# Design review: a nanobody against a Weissella transcriptional regulator

## The starting design and how it sits

The starting design is a nanobody that rests its CDR1 and CDR3 loops against a largely helical surface of a transcriptional regulator from Weissella. All structures and changes in binding described here are predictions, not measurements.

Target sequence: MADKLDHILSDYFTGRLDANIKASELVKQFGQAINQRHLDMWLFQSHVIGSVLQLESEQHIKTFRARYGNHDSWDDVAIEASVDKRTCQRWRDSFKNKLKNVL

Starting nanobody: QVQLQESGGGLVMTGGSLRLSCAVSGRTLVLKAVAWFRQAPGKEREFVSGMSWTGGSTYSADSVKDRFTISRDKTKNTVYLQMNSLKPEDTAVYYCAAALAFSISLIRRPDEYNYWGQGTQVTVSS

Modelled complex:
């Protein structure tokens, strides 16, 4: 069920992506070697996800945060949004489709 | 969308102080970094001071690091630039900018910033 993009989104919304960037740059600040390819990848992911989210409604963002950040079920997400589960899944599919063209 | 609007610019005498404000609205939950840039006539836009959106570390250009302080009021979604000991060479249009990633190594680069205000003029007279 979870694909690679779902894992990236979970990292984004849980704050793990930000934590990875911060940890890597702190190590670099102390003069130690880091994996620059990973740091560049994480920064790119943050920029891309942020710019696509800026095009989403506040309702859509709250839905994705609940799903990917809090790991709420789609049933619970739909109840909170006062819409059908299928509607939430269509919002997710549209959002992921925009990201697939870039990530 | 994220919108940025600067205010607080004006005319001030050499040695004076001024505080700029940047009101941030819209999809602010996705923001990771914020900074002030400035551009004098005939010159390239240059970094002044920046910080993470969640607070913590700040970074300033060497030319202003002892005189200017960036800060943020989370309750008002407002970013400030406190400018002390102003000099004629500080005369410029000051821009607030926001980014979708925070990077210590990239915070000074204008092309890392996704959203920009319209700018506010600061003029320092002799």
């Amino acid at each position: 069920m979870a694909d690679k993009l779902d894992h990236i989104l979970s990292d984004y919304f849980t704050g793990r992506l930000d934590a990875n960037i911060k940890a890597s740059e702190l190590v670099k600040q102390f003069g130690q070697a880091i994996n620059q390819r990973h740091l560049d990848m994480w920064l790119f992911q943050s920029h891309v996800i942020g710019s696509v989210l800026q095009l989403e409604s506040e309702q859509h963002i709250k839905t994705f945060r609940a799903r990917y950040g809090n790991h709420d079920s789609w049933d619970d997400v739909a109840i909170e949004a006062s819409v059908d589960k299928r509607t939430c899944q269509r919002w997710r599919d549209s959002f992921k489709n925009k990201l697939k063209n870039v990530l | 969308q994220v919108q940025l609007q600067e205010s607080g610019g004006g005319l001030v005498m050499t040695g004076g102080s001024l505080r700029l404000s940047c009101a941030v609205s819209g999809r602010t939950l996705v923001l990771k970094a914020v900074a002030w840039f400035r551009q004098a006539p005939g010159k390239e836009r240059e970094f002044v001071s920046g910080m993470s959106w969640t607070g913590g570390s700040t970074y300033s250009a060497d030319s202003v690091k002892d005189r200017f302080t960036i800060s943020r009021d989370k309750t008002k979604n407002t970013v400030y630039l406190q400018m002390n000991s102003l000099k004629p060479e500080d005369t410029a249009v000051y821009y607030c900018a926001a980014a979708l990633a925070f990077s210590i190594s990239l915070i000074r680069r204008p092309d890392e910033y996704n959203y920009w205000g319209q700018g506010t003029q600061v003029t320092v007279s002799s």

Residues are numbered sequentially along each chain, not by an antibody scheme. In the binder's CDR1, Arg27 forms a salt bridge with target Glu58, Val30 lies against target Leu53 and Gln54, and Lys32 pairs with target Asp18. In CDR3, Leu100 and Ala101 cover the target helix around His47, while Ser103, Ser105 and the backbone of Ile104 hydrogen-bond to target Glu25. Further along that loop, Glu112 hydrogen-bonds to target His47 and Tyr115 leans on target Gln54.

Each round edits the current lead, meaning the best design so far, and is judged against it.

## CDR3 on the central helix and the charged side of CDR1

Round 1 tries Leu100Phe + Ala101Gly. Binder Leu100 touches target His47, Gly50 and Ser51 and makes a backbone hydrogen bond to Ser46, while binder Ala101 sits against the same histidine. The modelled interaction gets much weaker, and no reliable bound arrangement emerges. Glycine may loosen the loop just as a larger ring needs accommodating, but the two effects cannot be separated.

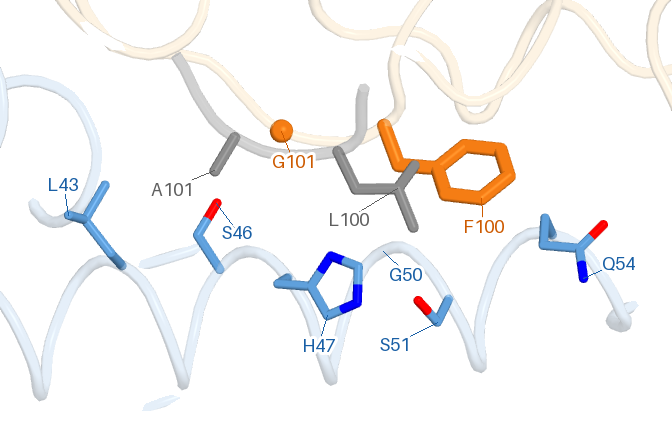
Leu100Phe + Ala101Gly near target Ser46, His47, Gly50 and Ser51, with old side chains in gray, new ones in orange and target residues in blue. These views use one predicted model apiece and draw its polar contacts as dashes; the discussion ignores those that don't recur across predictions.

Round 2 combines Leu100Thr + Ile104Met, changing the same leucine and an isoleucine that contacts target Glu25 and Gln29. The pair is expected to hurt badly, and the binder cannot be placed with confidence. Threonine is shorter and more polar than leucine, and methionine more flexible than isoleucine, so either could spoil the fit.

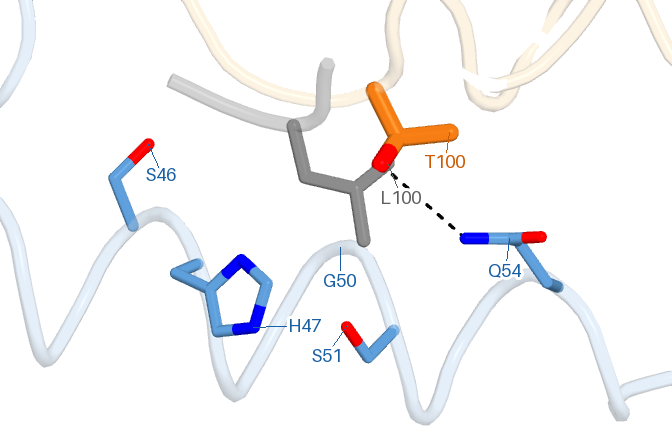
Leu100Thr beside target Ser46, His47, Gly50 and Ser51.

Round 3 makes Arg27Tyr. The arginine lies along target Gln54, Ser57 and Glu58, forming its salt bridge and a hydrogen bond to the backbone of target Glu56. With tyrosine, the modelled interaction is far weaker and the pose uncertain. A rigid, neutral ring may be unable to follow the arginine's path among these polar groups.

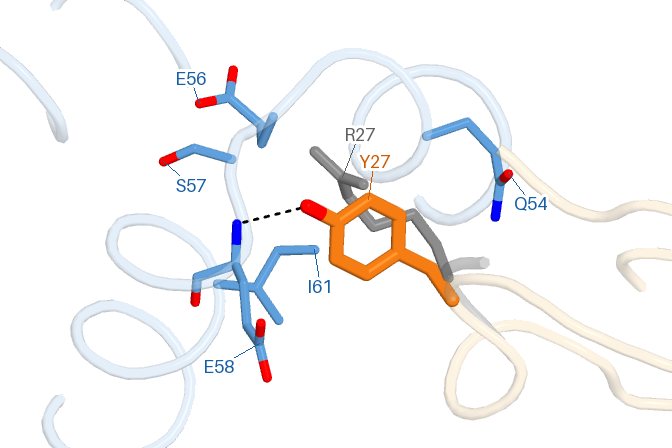
Arg27Tyr with target Gln54, Glu56, Ser57 and Glu58.

Round 4 tests Leu100Met alone, where the leucine covers target His47, Gly50 and Ser51. This is expected to hurt severely, and leaves no dependable pose to inspect. Both side chains are hydrophobic, which suggests that the site also cares about shape or rigidity.

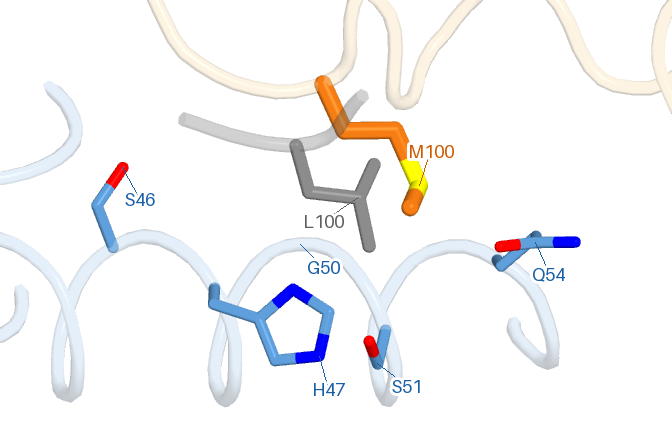
Leu100Met against target His47, Gly50, Ser51 and Gln54.

Round 5 brings Lys32Tyr + Asn114Ser. Binder Lys32 rests on target Tyr12 and forms the salt bridge to Asp18, whereas binder Asn114 only grazes target His47. The modelled interaction weakens sharply, with no trustworthy placement of the nanobody. Losing the charge pair is a plausible cause, though neither edit is tested alone. The starting design is still the current lead.

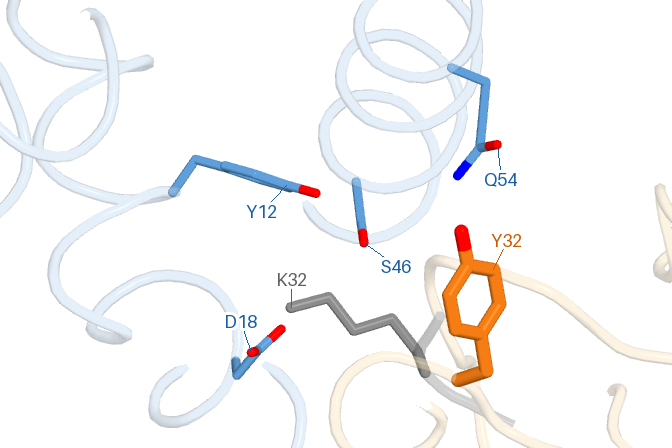
Lys32Tyr near target Tyr12 and Asp18, with the variant superimposed on the earlier design's pose.

## Around target Gln54 and Glu25

Round 6 introduces Tyr115Asn, replacing the ring that leans on target Gln54. The modelled interaction gets much stronger, and this variant becomes the current lead. The asparagine hardly reaches the target, but binder Leu29 now meets target Arg65 and binder Leu100 meets target Gln54. The benefit therefore seems indirect: removing a bulky ring may let both loops settle more closely.

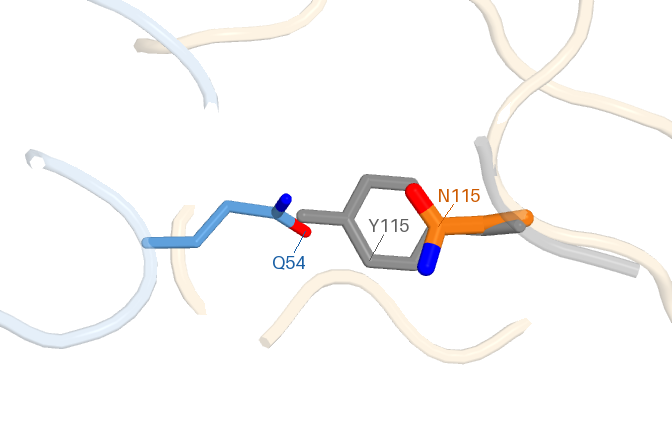
Tyr115Asn next to target Gln54.

Round 7 makes Ser105Phe. In the current lead, the serine hydrogen-bonds to target Glu25 through both its side chain and its backbone. The edit is expected to help and is carried forward. The ring lies against target Glu25, Lys28 and Gln29; elsewhere, binder Gln1 gains contact with target Leu55 and binder Val30 loses contact with target Gln54. Long polar side chains have nonpolar stems, and covering those stems probably repays the lost hydrogen bonds.

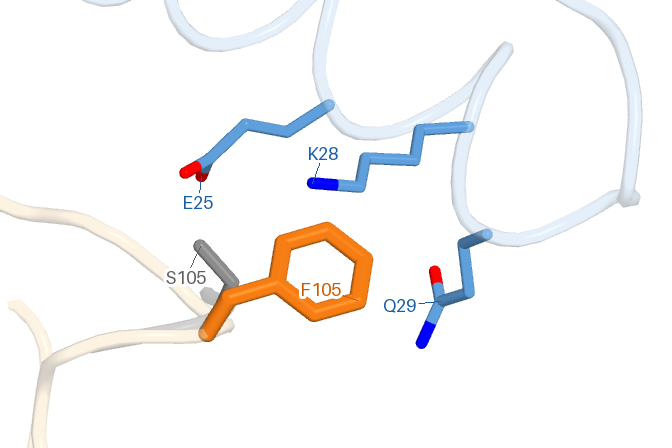
Ser105Phe among target Glu25, Lys28 and Gln29.

## CDR1 and CDR3 from target Leu43 to Arg65

Round 8 pairs Arg27Asn + Leu100Phe. The arginine touches target Gln54, Ser57 and Ile61, bonds to the Glu56 backbone and pairs with Glu58; the leucine covers target Gly50 and Ser51. The modelled interaction gets stronger, so both edits join the current lead.

Binder Asn27 hydrogen-bonds to the backbone of target Leu53 and touches Gln54 and Ile61. Binder Phe100 keeps the backbone bond to target Ser46 and spans Gly50, Ser51 and Gln54. Binder Val30 and Ile104 also regain target Gln54 and Gln29, respectively. A flat ring plausibly suits the space over a helix glycine, and the salt bridge appears dispensable here, but neither edit can claim the gain alone. The contrast with round 1 could reflect that round's Ala101Gly or the other changes now present.

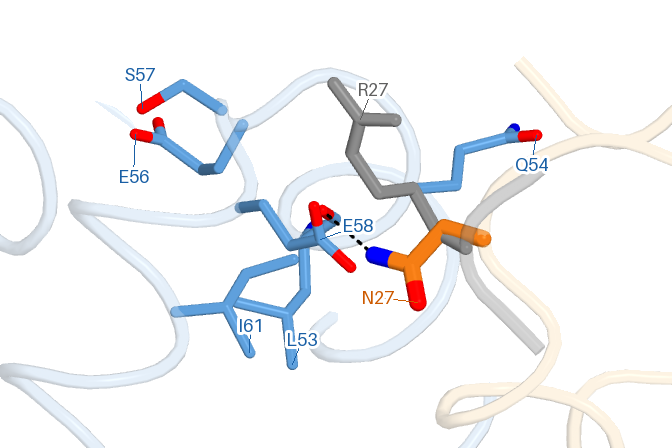
Arg27Asn with target Leu53, Gln54, Glu56, Glu58 and Ile61.

Round 9 tries Leu29Gln, at a leucine that touches target Ile61 and Arg65. The modelled interaction is essentially unchanged, and the current lead keeps leucine. Glutamine holds on to target Ile61 only. Binder Asn27 switches from the target's Leu53 backbone to those of Gln54 and Glu56, binder Phe100 gains target His47, and binder Val30 loses target Gly50. These small exchanges may cancel out.

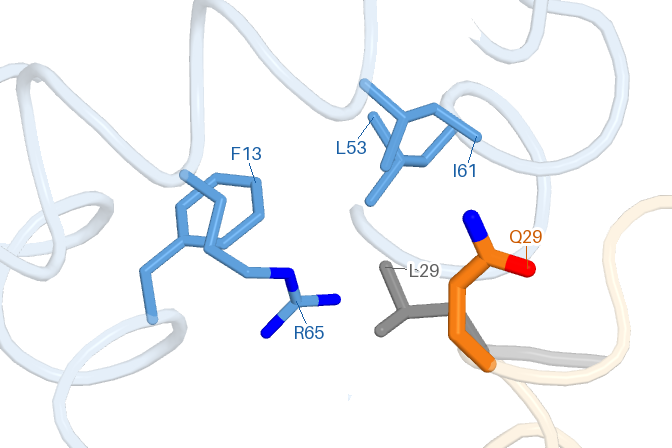
Leu29Gln near target Phe13, Leu53, Ile61 and Arg65.

Round 10 applies Leu29Glu + Phe100His, altering the leucine on target Ile61 and Arg65 and the ring over target Gly50, Ser51 and Gln54. Together they are expected to hurt greatly, and the bound geometry becomes uncertain. Any attraction between glutamate and target Arg65 is apparently insufficient. The cost may lie in burying either of two more polar side chains.

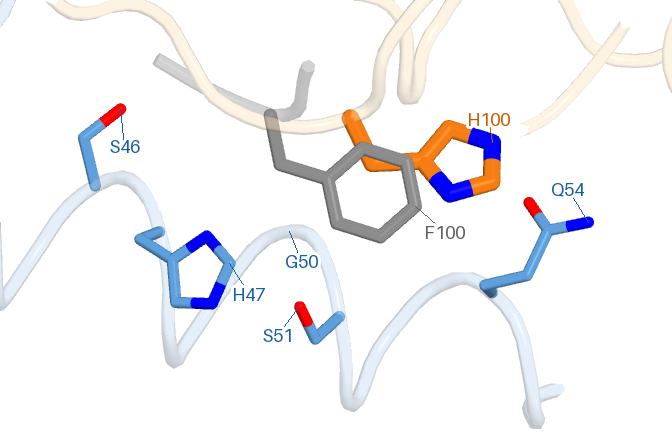
Phe100His over target His47, Gly50, Ser51 and Gln54.

Round 11 makes Ala101Leu, enlarging a methyl group that sits against target Leu43 and His47. The modelled interaction gets weaker. The new side chain keeps only target Leu43, and binder Glu112 loses its hydrogen bond to target His47. In CDR1, Asn27 changes backbone partners and Val30 leaves target Gly50. The extra bulk probably nudges the binder out of register with the helix.

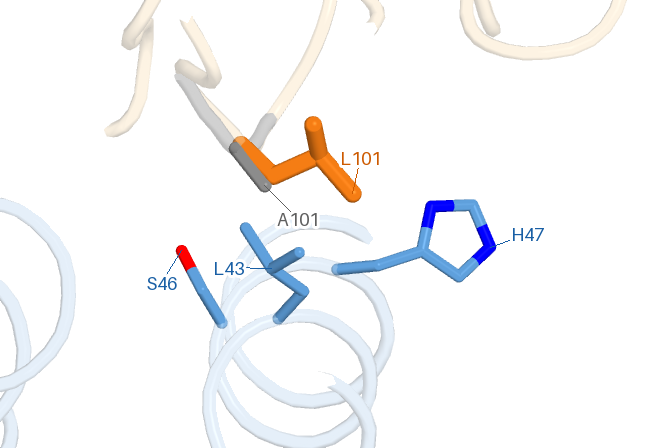
Ala101Leu beside target Leu43, Ser46 and His47.

Round 12 tests Asn27Tyr. The asparagine bonds to the backbone of target Leu53 and contacts Gln54 and Ile61. A much weaker modelled interaction follows, without a credible pose. Tyrosine has now fared poorly in place of both arginine and asparagine, which points to the ring being a poor fit here, beyond any loss of charge.

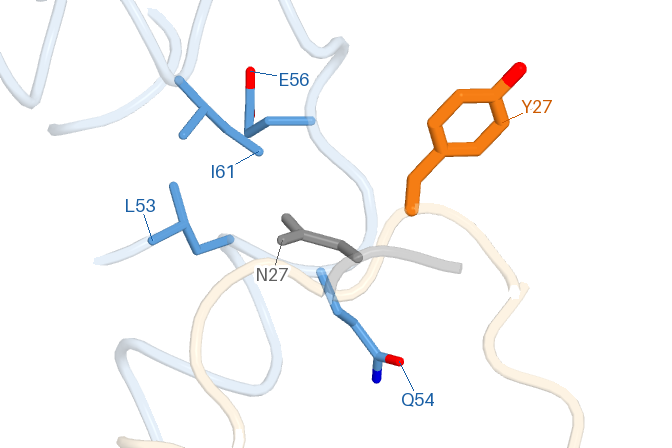
Asn27Tyr near target Leu53, Gln54, Glu56 and Ile61, with the variant overlaid on the earlier design's pose.

Round 13 introduces Val30Leu, where valine nestles against target Gly50, Leu53 and Gln54. The edit is expected to hurt substantially. Leucine touches target Leu53 and Ile61, and binder Ala101 picks up target Ser46. However, binder Asn27 loses its hold on target Leu53 and Gln54, and binder Gln1 leaves target Leu55. One extra carbon and a different branch point seem enough to displace the neighbouring contacts.

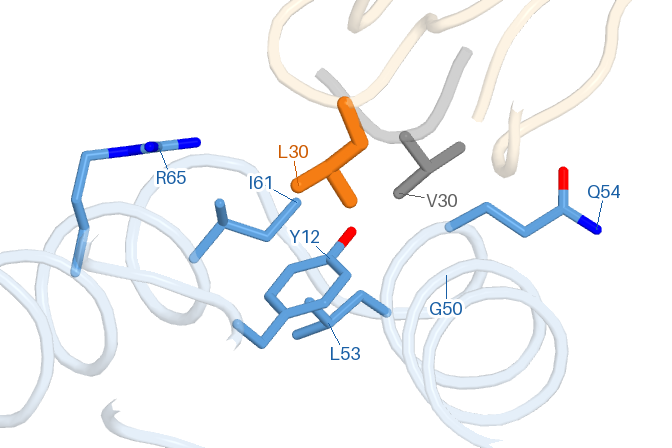
Val30Leu among target Gly50, Leu53, Gln54 and Ile61.

Round 14 combines Val30Gly + Phe100Asn, at two residues that both touch target Gly50 and Gln54. The modelled interaction becomes far weaker, and the nanobody has no well-defined position. Both edits remove nonpolar surface from the same stretch of helix, a likely cause that cannot be apportioned between them.

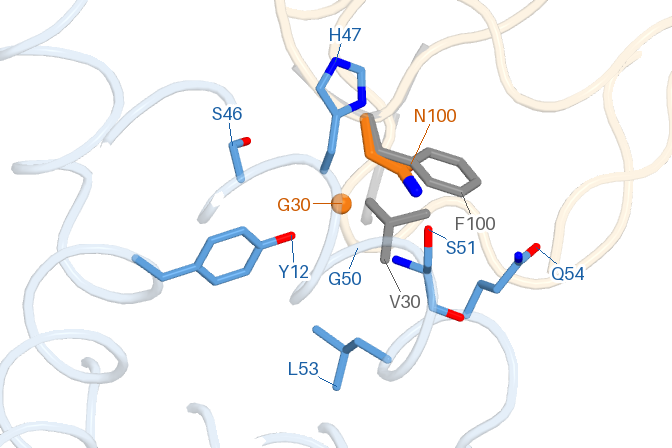
Val30Gly + Phe100Asn around target Gly50, Ser51, Leu53 and Gln54, with the variant placed on the earlier design's pose.

Round 15 tries Ala101Val, again at the alanine against target Leu43 and His47. Valine is expected to hurt. It contacts target Leu43 and Ser46 but not His47, while binder Ser103 loses target Leu43 and CDR1 contacts shift as in round 11. Both larger replacements give up the histidine, suggesting that this space is sized for a methyl group.

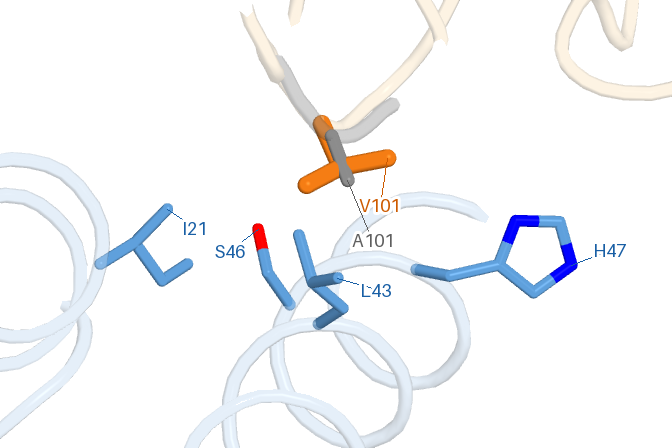
Ala101Val with target Ile21, Leu43, Ser46 and His47.

## CDR3 between target Glu25 and Gly50

Round 16 makes Phe105Pro, replacing the ring on target Glu25, Lys28 and Gln29. The modelled interaction weakens greatly. Proline makes no lasting contact with the target, and binder Ser103 and Ile104 both lose their hydrogen bonds to target Glu25. Proline restricts the backbone and lacks an amide hydrogen, so it probably distorts the segment that holds this glutamate.

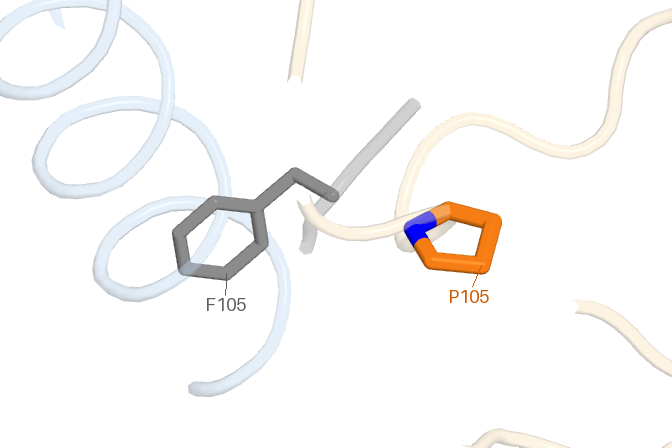
Phe105Pro with the old binder superimposed on the new pose and no target residue near enough to draw.

Round 17 tests Phe100Asp, at the ring covering target Gly50, Ser51 and Gln54. This is expected to hurt heavily, and no convincing complex is predicted. Aspartate would cover less of the helix and bury a charge without an evident partner, consistent with a preference for a well-shaped hydrophobic group.

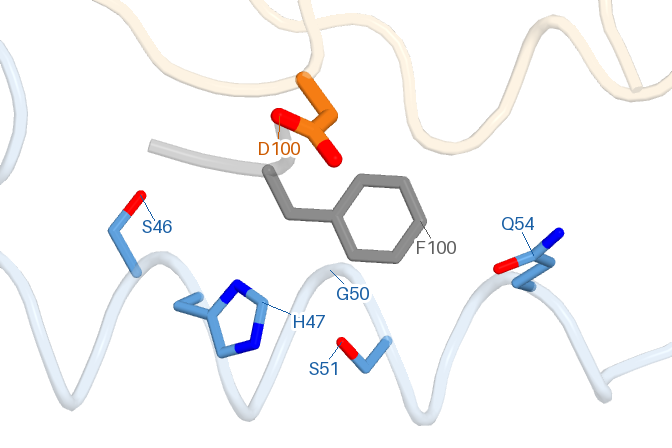
Phe100Asp facing target Ser46, His47, Gly50 and Ser51.

Round 18 introduces Phe105Tyr, adding a hydroxyl to the ring on target Glu25, Lys28 and Gln29. The modelled interaction stays about level, and phenylalanine is retained. Tyrosine still lies against target Glu25 and Lys28 and hydrogen-bonds to the Gln29 backbone. The shared ring likely does most of the work, with the new bond perhaps only offsetting the hydroxyl's lost contact with water.

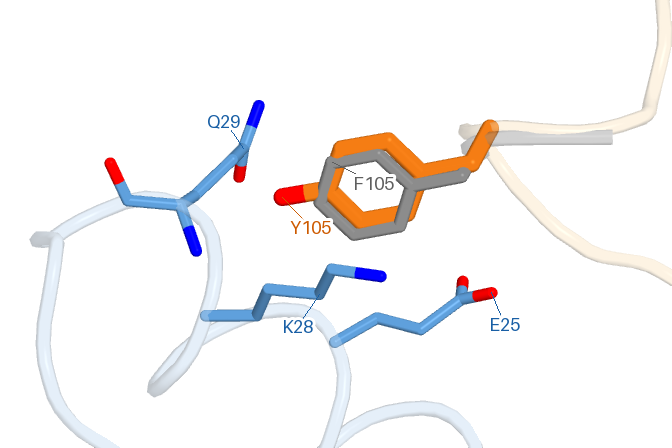
Phe105Tyr alongside target Glu25, Lys28 and Gln29.

Round 19 makes Ser103Thr, at a serine that hydrogen-bonds to target Glu25 and touches Leu43. The modelled interaction gets weaker. Threonine keeps both contacts, so they do not explain the result. Binder Glu112 does lose its bond to target His47, which may indicate a small shift of the loop.

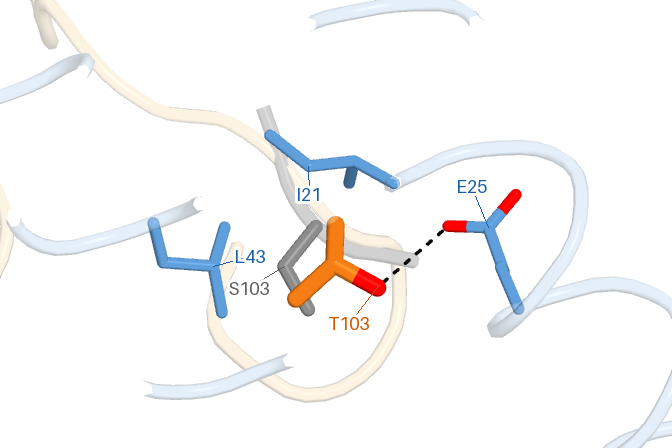
Ser103Thr near target Ile21, Glu25 and Leu43.

## The whole interface

The best design is the lead from round 8, carrying Arg27Asn + Leu100Phe + Ser105Phe + Tyr115Asn. Its modelled interaction is much stronger than that of the starting design, and its interface is predicted with confidence. Alongside the loop contacts, binder framework residues Gln1 and Val2 hydrogen-bond through their backbones to target Gln54.

Final nanobody: QVQLQESGGGLVMTGGSLRLSCAVSGNTLVLKAVAWFRQAPGKEREFVSGMSWTGGSTYSADSVKDRFTISRDKTKNTVYLQMNSLKPEDTAVYYCAAAFAFSIFLIRRPDEYNNWGQGTQVTVSS

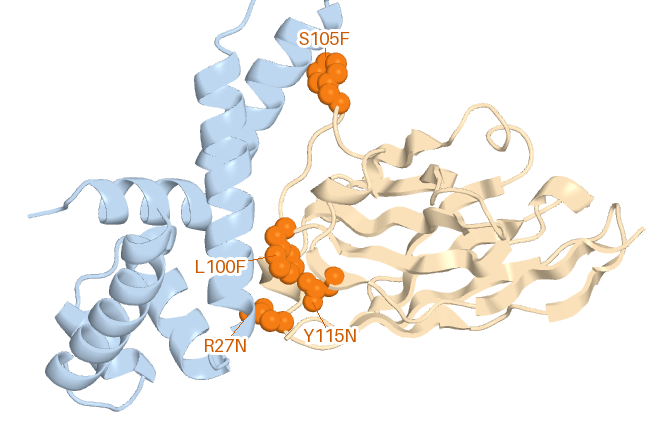
The whole final complex, with the target in pale blue, the binder in pale orange and side chains that differ from the start as orange spheres.

## What this target wants from a binder

The predictions favor closely fitted nonpolar side chains along the target helix from Leu43 to Gln54. On the binder, that means phenylalanine at 100 (or leucine, as in the earlier leads), alanine at 101 and valine at 30. Around target Glu25, they favor binder Ser103, a backbone at 104 free to hydrogen-bond, and an aromatic ring at 105, where phenylalanine and tyrosine are about equal.

Near target Gln54, the predictions prefer asparagine to tyrosine at binder position 115. They also favor asparagine at 27, although that gain is seen only together with Phe100. Binder position 29 accepts leucine or glutamine. The salt bridge from binder Lys32 to target Asp18 and the bonds from binder Glu112 and Asn114 to target His47 look worth preserving, though none is tested in isolation.

The binder changes predicted to hurt on their own are tyrosine at 27, leucine at 30, methionine or aspartate at 100, valine or leucine at 101, threonine at 103 and proline at 105. Other polar residues at 100, glycine at 30 or 101, glutamate at 29, tyrosine at 32, methionine at 104 and serine at 114 appear only in unfavorable pairs, so the case against each is less certain.